Engineer: The surface this nanobody covers is a stretch of strands and loops, with exposed hydrophobic side chains among polar and acidic ones. The target is an RNA-binding S4 domain-containing protein from Bacteroidota.

Target sequence: MEFQLNGQEYIQLNDLLKVLSLVGTGGEAKIRILEGEVFLNGEVCQVIRKKLREGDVVQLGEMEILISA

Starting nanobody: QGQLVESGGGLVQPGGSLRLSCADAGDSSNLLLMAWYRQAPGKERELVARIFRLGIIQYADFVKGRFTISRDNAKSTLYLQMNSLKPEDTAMYYCARIDRDYRTRGPTIYWGQGTRVTVSA

Predicted structure:
Amino acid sequence: MEFQLNGQEYIQLNDLLKVLSLVGTGGEAKIRILEGEVFLNGEVCQVIRKKLREGDVVQLGEMEILISA
Amino acid sequence: QGQLVESGGGLVQPGGSLRLSCADAGDSSNLLLMAWYRQAPGKERELVARIFRLGIIQYADFVKGRFTISRDNAKSTLYLQMNSLKPEDTAMYYCARIDRDYRTRGPTIYWGQGTRVTVSA
Repeated sequence: MEFQLNGQEYIQLNDLLKVLSLVGTGGEAKIRILEGEVFLNGEVCQVIRKKLREGDVVQLGEMEILISA
Repeated sequence: QGQLVESGGGLVQPGGSLRLSCADAGDSSNLLLMAWYRQAPGKERELVARIFRLGIIQYADFVKGRFTISRDNAKSTLYLQMNSLKPEDTAMYYCARIDRDYRTRGPTIYWGQGTRVTVSA
């Protein structure tokens, strides 16, 4: 799966999960991030508002998301 | 997870090519990514290339199109095709497998024993 920034410099991790409907609410996004369920470029990411830029790869469950321009 | 077994290293002249292989007998149920790292004497181990579970590929900047990572899922083998080799590519090359570990909530890294690449005139 690919998420295009479309002119934005970045997207925050919590917002990415919401926009892609991987969570129902920002509260759910926060919980799953803090529980260590999200990997950024192969490492666990527990920073709720992590700025994701072109080339970043996010993994949650069976999803693998490339951030693109 | 199974043992990672690297092969394909050797001595080569500048401008030459080598193909590294890494056999991985582990199942893929928790796989996050596989990678090649390298370590020159007296230096820190550094990422060369990685391929994520569903096929997204990333290269270190120094690769500059000279290396190609690939994975043959039918053979459970990771490859690194190395072209236009330079003396500064001389290092021990390691295959790595990174799995999600739900108990620790973080990655678990499995390393191969490494294969030596020497590039000298």

How do they meet?

Analyst: The structures here are computed rather than measured, so every effect on binding is a prediction. Numbering runs sequentially along each chain, without an antibody scheme. The binder's CDR1 and CDR3 loops gather around target Phe39, with binder Arg105 reaching target Glu35 on a helix. CDR2 lies against target Asn41 and the strand residues Val57, Glu64 and Leu66.

Engineer: Before I put L54V on the order sheet, does it hurt binding?

Analyst: Yes, predicted binding suffers. Binder Leu54, in CDR2, rests against target Glu64 and makes a backbone hydrogen bond to it. With valine, the binder has no reliable placement. Valine is shorter and branches next to the backbone, which may disturb both contacts.

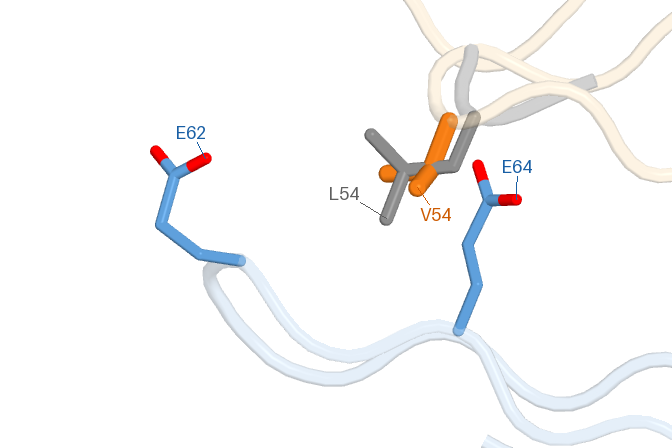
L54V near target Glu62 and Glu64, with the old side chain gray, the new one orange and target residues blue. Each close-up shows one of several predicted models, with close polar atoms joined by dashes; the text counts only contacts that most of the models share.

Engineer: What consequence does R100G have for binding?

Analyst: Predicted binding becomes far weaker. Binder Arg100, in CDR3, lies against target Phe39 and hydrogen bonds to the backbone of target Gly61. The variant yields no convincing complex, probably because glycine removes the side chain and loosens the loop.

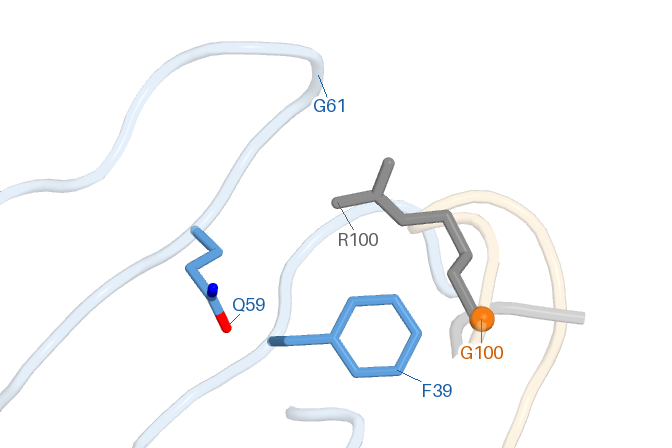
R100G laid onto the earlier pose, with target Phe39, Gln59 and Gly61.

Engineer: Does P107Y render the binder less effective?

Analyst: Yes, it is predicted to be less effective. Both proline and tyrosine at this CDR3 position touch target Phe39, so the contacts don't explain the loss. The large ring may simply fit less well.

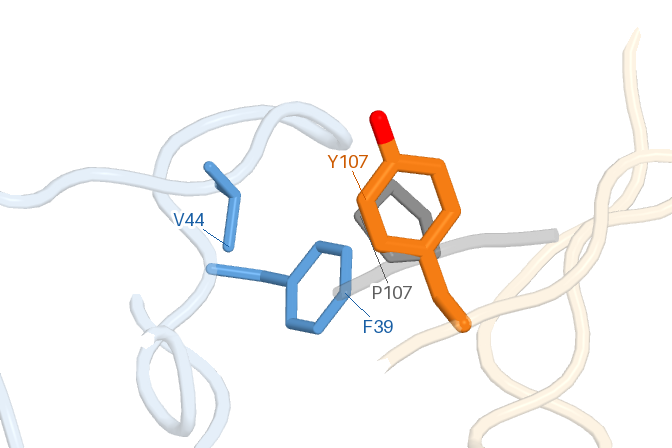
P107Y with target Phe39 and Val44, the old binder laid onto the new pose.

Engineer: Explain what R53N does to binding.

Analyst: It leaves predicted binding about unchanged. Binder Arg53, in CDR2, forms a salt bridge with target Glu62, whereas Asn53 makes a backbone hydrogen bond to target Glu64. That suggests the salt bridge is dispensable. With no gain, the start remains the best design so far.

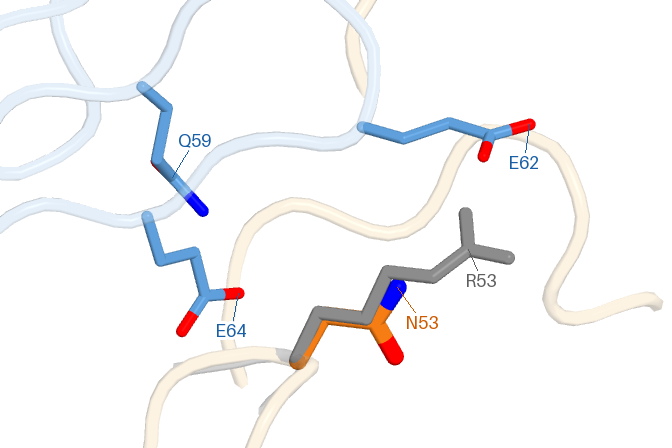
R53N with target Gln59, Glu62 and Glu64.

Engineer: Would ordering L32G cost me any binding?

Analyst: Yes, binding is expected to suffer. Binder Leu32, in CDR1, sits against target Phe39 and makes a backbone hydrogen bond to target Gln59. With glycine, the binding position is uncertain, plausibly because the aromatic ring loses a hydrophobic partner.

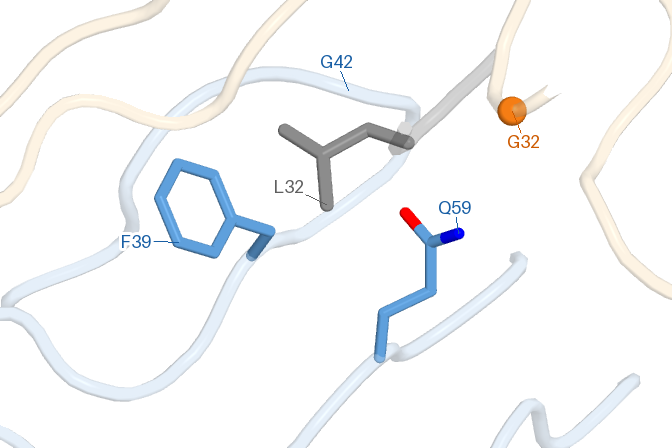
L32G laid onto the earlier pose, with target Phe39, Gly42 and Gln59.

Engineer: What follows from F52L?

Analyst: Computed binding becomes much weaker. Binder Phe52, in CDR2, spans target Asn41, Val57 and Glu64, and the leucine variant finds no dependable fit. Leucine is hydrophobic too, so the ring's broad, flat shape seems to matter.

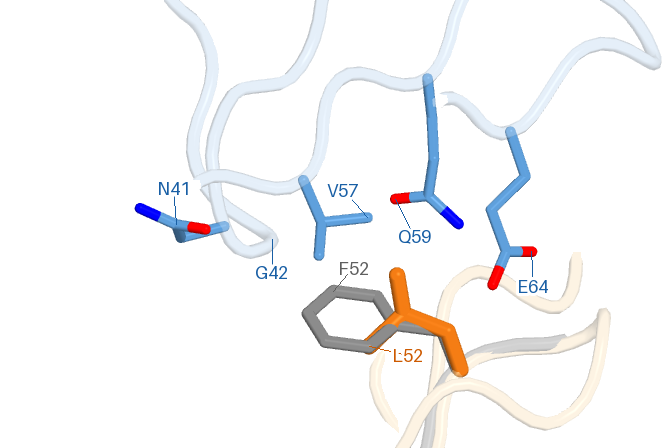
F52L laid onto the earlier pose, with target Asn41, Val57, Gln59 and Glu64.

Engineer: Does L54I make the binder less effective?

Analyst: Yes, less effective in the prediction. Binder Ile54 keeps leucine's packing and backbone hydrogen bond with target Glu64, so no lost contact accounts for it. Like valine, isoleucine branches at the beta carbon, which may suit this spot poorly.

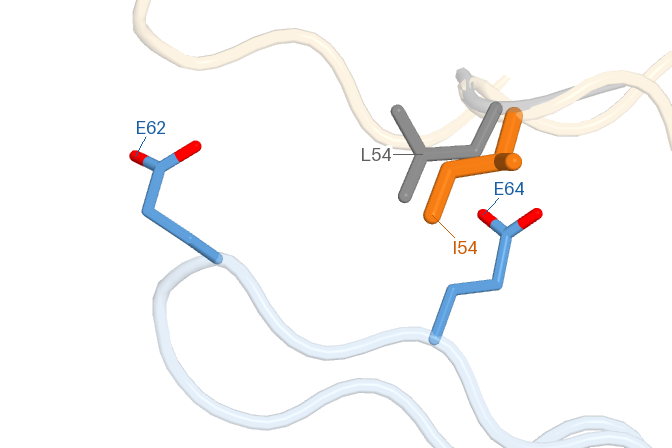
L54I with target Glu62 and Glu64.

Engineer: Explain the effect of Q58N.

Analyst: It greatly impairs predicted binding. Binder Gln58, in CDR2, hydrogen bonds to the backbone of target Gly55. With asparagine, no trustworthy complex emerges. The same amide on a chain one carbon shorter may be unable to reach.

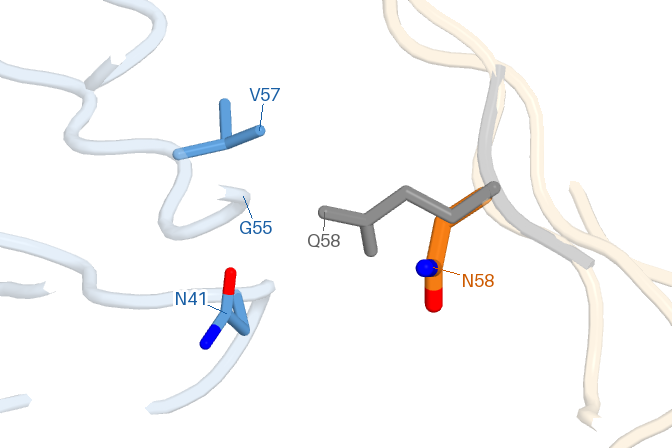
Q58N laid onto the earlier pose, with target Asn41, Gly55 and Val57.

Engineer: Before I order L32F, does it hurt binding?

Analyst: Yes, modelled binding suffers. Binder Phe32 touches target Phe39, Gly42 and Gln59 but lacks leucine's backbone hydrogen bond to Gln59. Binder Gln58 gains contact with target Val57, while binder Arg100 leaves target Phe39 and binder Arg105 loses its packing and salt bridge with target Glu35. The larger ring may displace CDR3.

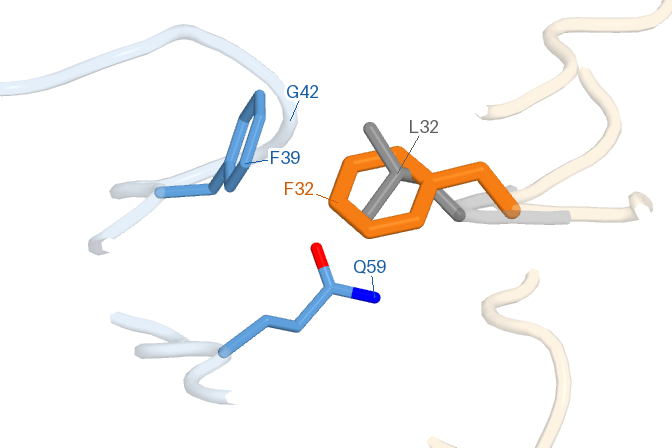
L32F with target Phe39, Gly42 and Gln59.

Engineer: What consequence does R50T have?

Analyst: Predicted binding becomes far weaker. Binder Arg50, in CDR2, lies along target Asn41 and hydrogen bonds to its backbone. Threonine is probably too short to do the same, and the variant cannot be placed with confidence. The start is still the best design so far.

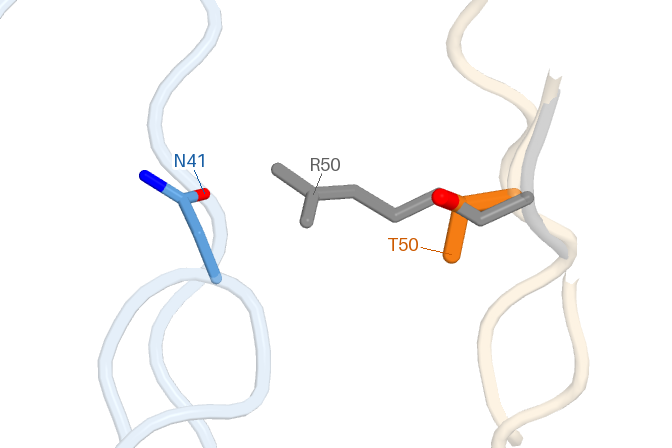
R50T laid onto the earlier pose, with target Asn41.

Engineer: Does P107T render the binder less effective?

Analyst: No, it is predicted to be more effective. Binder Thr107 meets target Phe39 as proline does, so the contacts leave the gain unexplained. Perhaps threonine frees the backbone from proline's constraint without tyrosine's bulk. This becomes the best design so far, and P107T is carried forward.

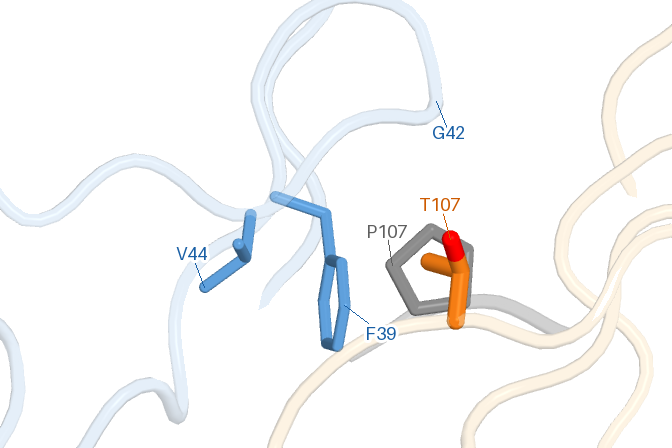
P107T with target Phe39, Gly42 and Val44.

Engineer: Explain what adding R53W does.

Analyst: It severely impairs predicted binding. In this background, binder Arg53 has both the salt bridge with target Glu62 and a backbone hydrogen bond to target Glu64. Tryptophan leaves the binding arrangement unresolved. Since asparagine is tolerated in the earlier step, bulk is a likelier cause than lost charge.

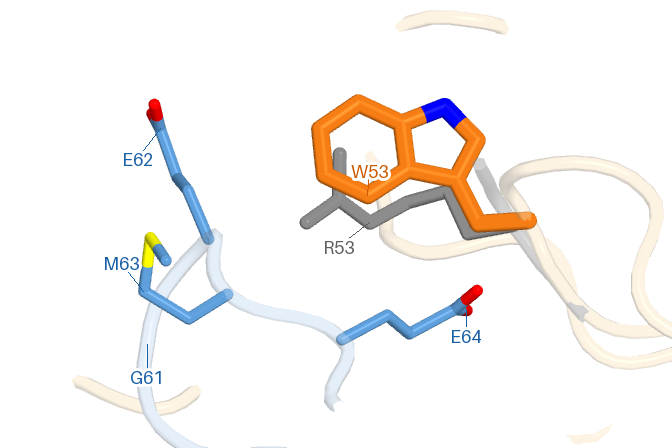
R53W with target Gly61, Glu62, Met63 and Glu64.

Engineer: If T104S goes on the order sheet, does binding suffer?

Analyst: No, the prediction is essentially neutral. Neither threonine nor serine at this CDR3 position keeps a lasting contact with the target, so the methyl group seems to matter little. The binder keeps Thr104.

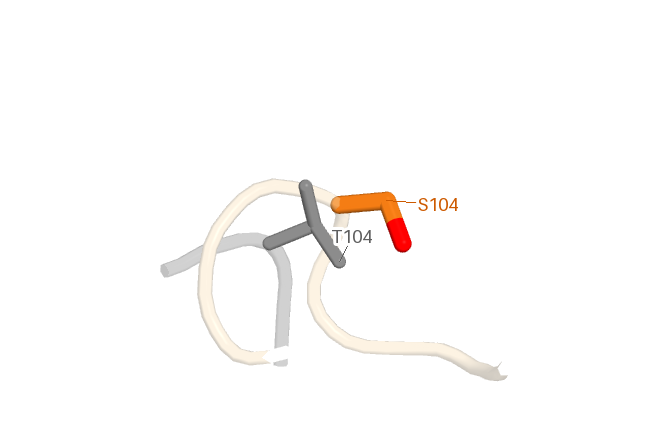
T104S, with no target residue close enough to draw.

Engineer: What consequence does L54V have with P107T in place?

Analyst: Predicted binding becomes far weaker than for the best design so far. Binder Leu54 still has its packing and backbone hydrogen bond with target Glu64, and valine again gives no reliable placement. The CDR3 change apparently doesn't relax the preference for leucine.

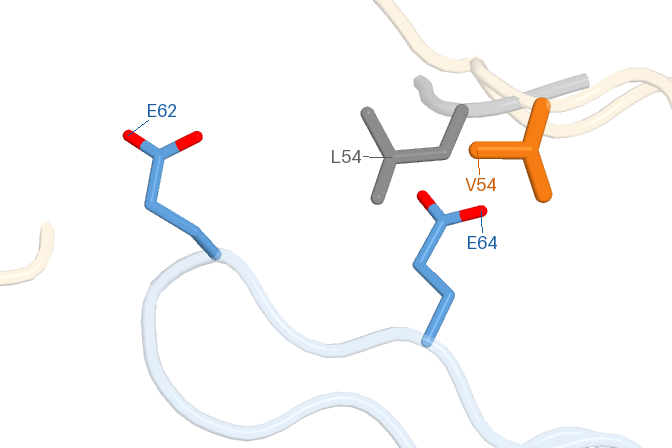
L54V with target Glu62 and Glu64.

Engineer: Does Y102R make the binder less effective?

Analyst: No, more effective by prediction. Neither residue at this CDR3 position contacts the target consistently. Elsewhere, binder Phe52 loses a contact with target Gln59, and binder Gln58 a hydrogen bond to target Asn41, neither of which explains a gain. Longer-range attraction to the acidic surface is one possibility. The best design so far is now Y102R/P107T.

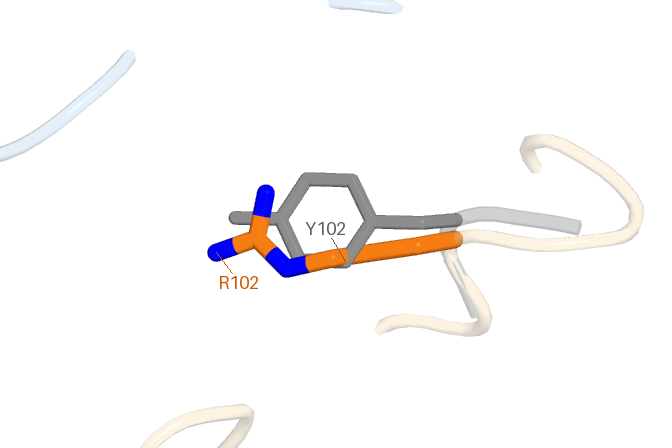
Y102R, with no target residue close enough to draw.

Engineer: Explain what Q58Y does to binding.

Analyst: It impairs predicted binding. Binder Gln58 hydrogen bonds to the backbone of target Gly55, while tyrosine holds no lasting contact with the target. With both the shorter asparagine and this larger ring faring worse, glutamine's reach and flexibility seem to suit the gap. The binder keeps Gln58.

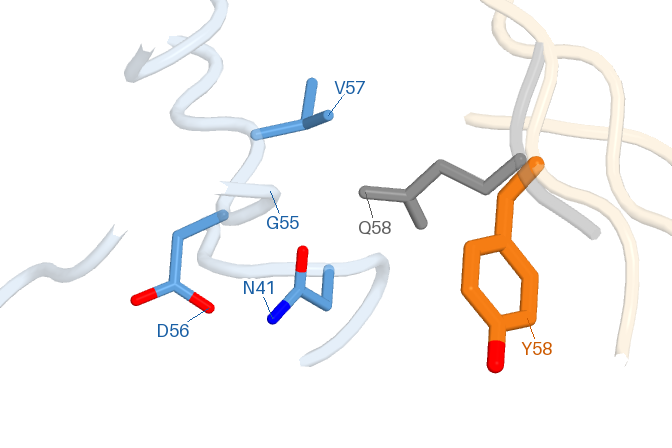
Q58Y with target Asn41, Gly55, Asp56 and Val57.

Engineer: Before I put I98T on the order sheet, does it hurt binding?

Analyst: No, it is actually predicted to help. Binder residue 98, in CDR3, only grazes target Gly42, whether isoleucine or threonine, so the contacts offer no reason. A smaller, more polar side chain might help the loop settle. This change joins the best design so far.

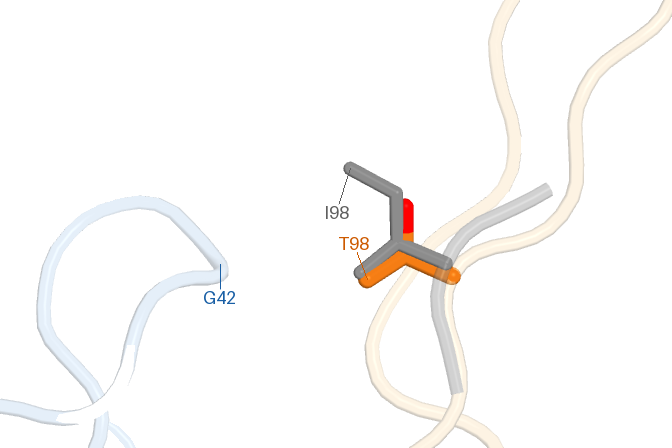
I98T with target Gly42.

Engineer: Which design comes out best overall?

Analyst: I98T/Y102R/P107T. It is predicted to bind far better than the start, and its interface is modelled with confidence.

Final nanobody: QGQLVESGGGLVQPGGSLRLSCADAGDSSNLLLMAWYRQAPGKERELVARIFRLGIIQYADFVKGRFTISRDNAKSTLYLQMNSLKPEDTAMYYCARTDRDRRTRGTTIYWGQGTRVTVSA

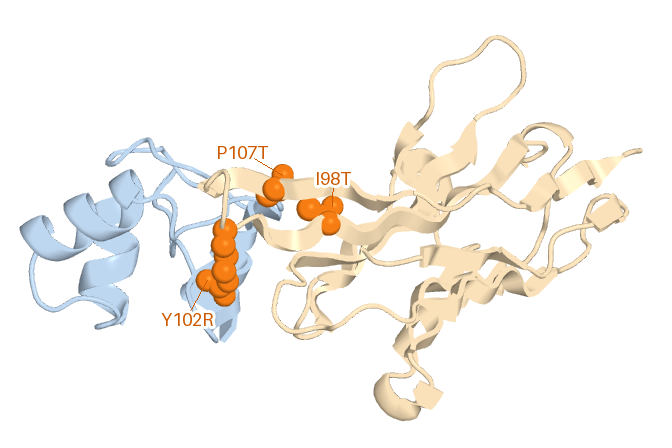
The whole final complex, with the target pale blue, the binder pale orange and the I98T/Y102R/P107T side chains as orange spheres.

Engineer: So what does this target want from a binder?

Analyst: The predictions favor a close fit at two patches. Around target Phe39, they favor a medium-sized hydrophobic side chain at binder Leu32, a long one at Arg100 and a compact one at Thr107. Along target Asn41, Val57, Glu64 and Leu66, the binder's CDR2 supplies the flat ring of Phe52 and the aliphatic Leu54 and Ile56, though no step varies Ile56. Binder residues 53 to 56 all make backbone hydrogen bonds to target Glu64, and binder Gln58 offers an amide long enough to reach target Gly55. Binder Arg50 is worth keeping given the cost of R50T, although its contact with target Asn41 is not among those of the final model. The starting salt bridges to target Glu35 and Glu62 are also missing there, so they seem optional.

The predictions argue against glycine at binder positions 32 and 100, shorter side chains at 50, 52 and 58, beta-branching at 54, and bulky aromatics at 32, 53, 58 and 107. They favor leaving CDR1 and CDR2 intact and tuning CDR3, with threonine at 98 and 107 and arginine at 102, even though no new direct contact explains those gains.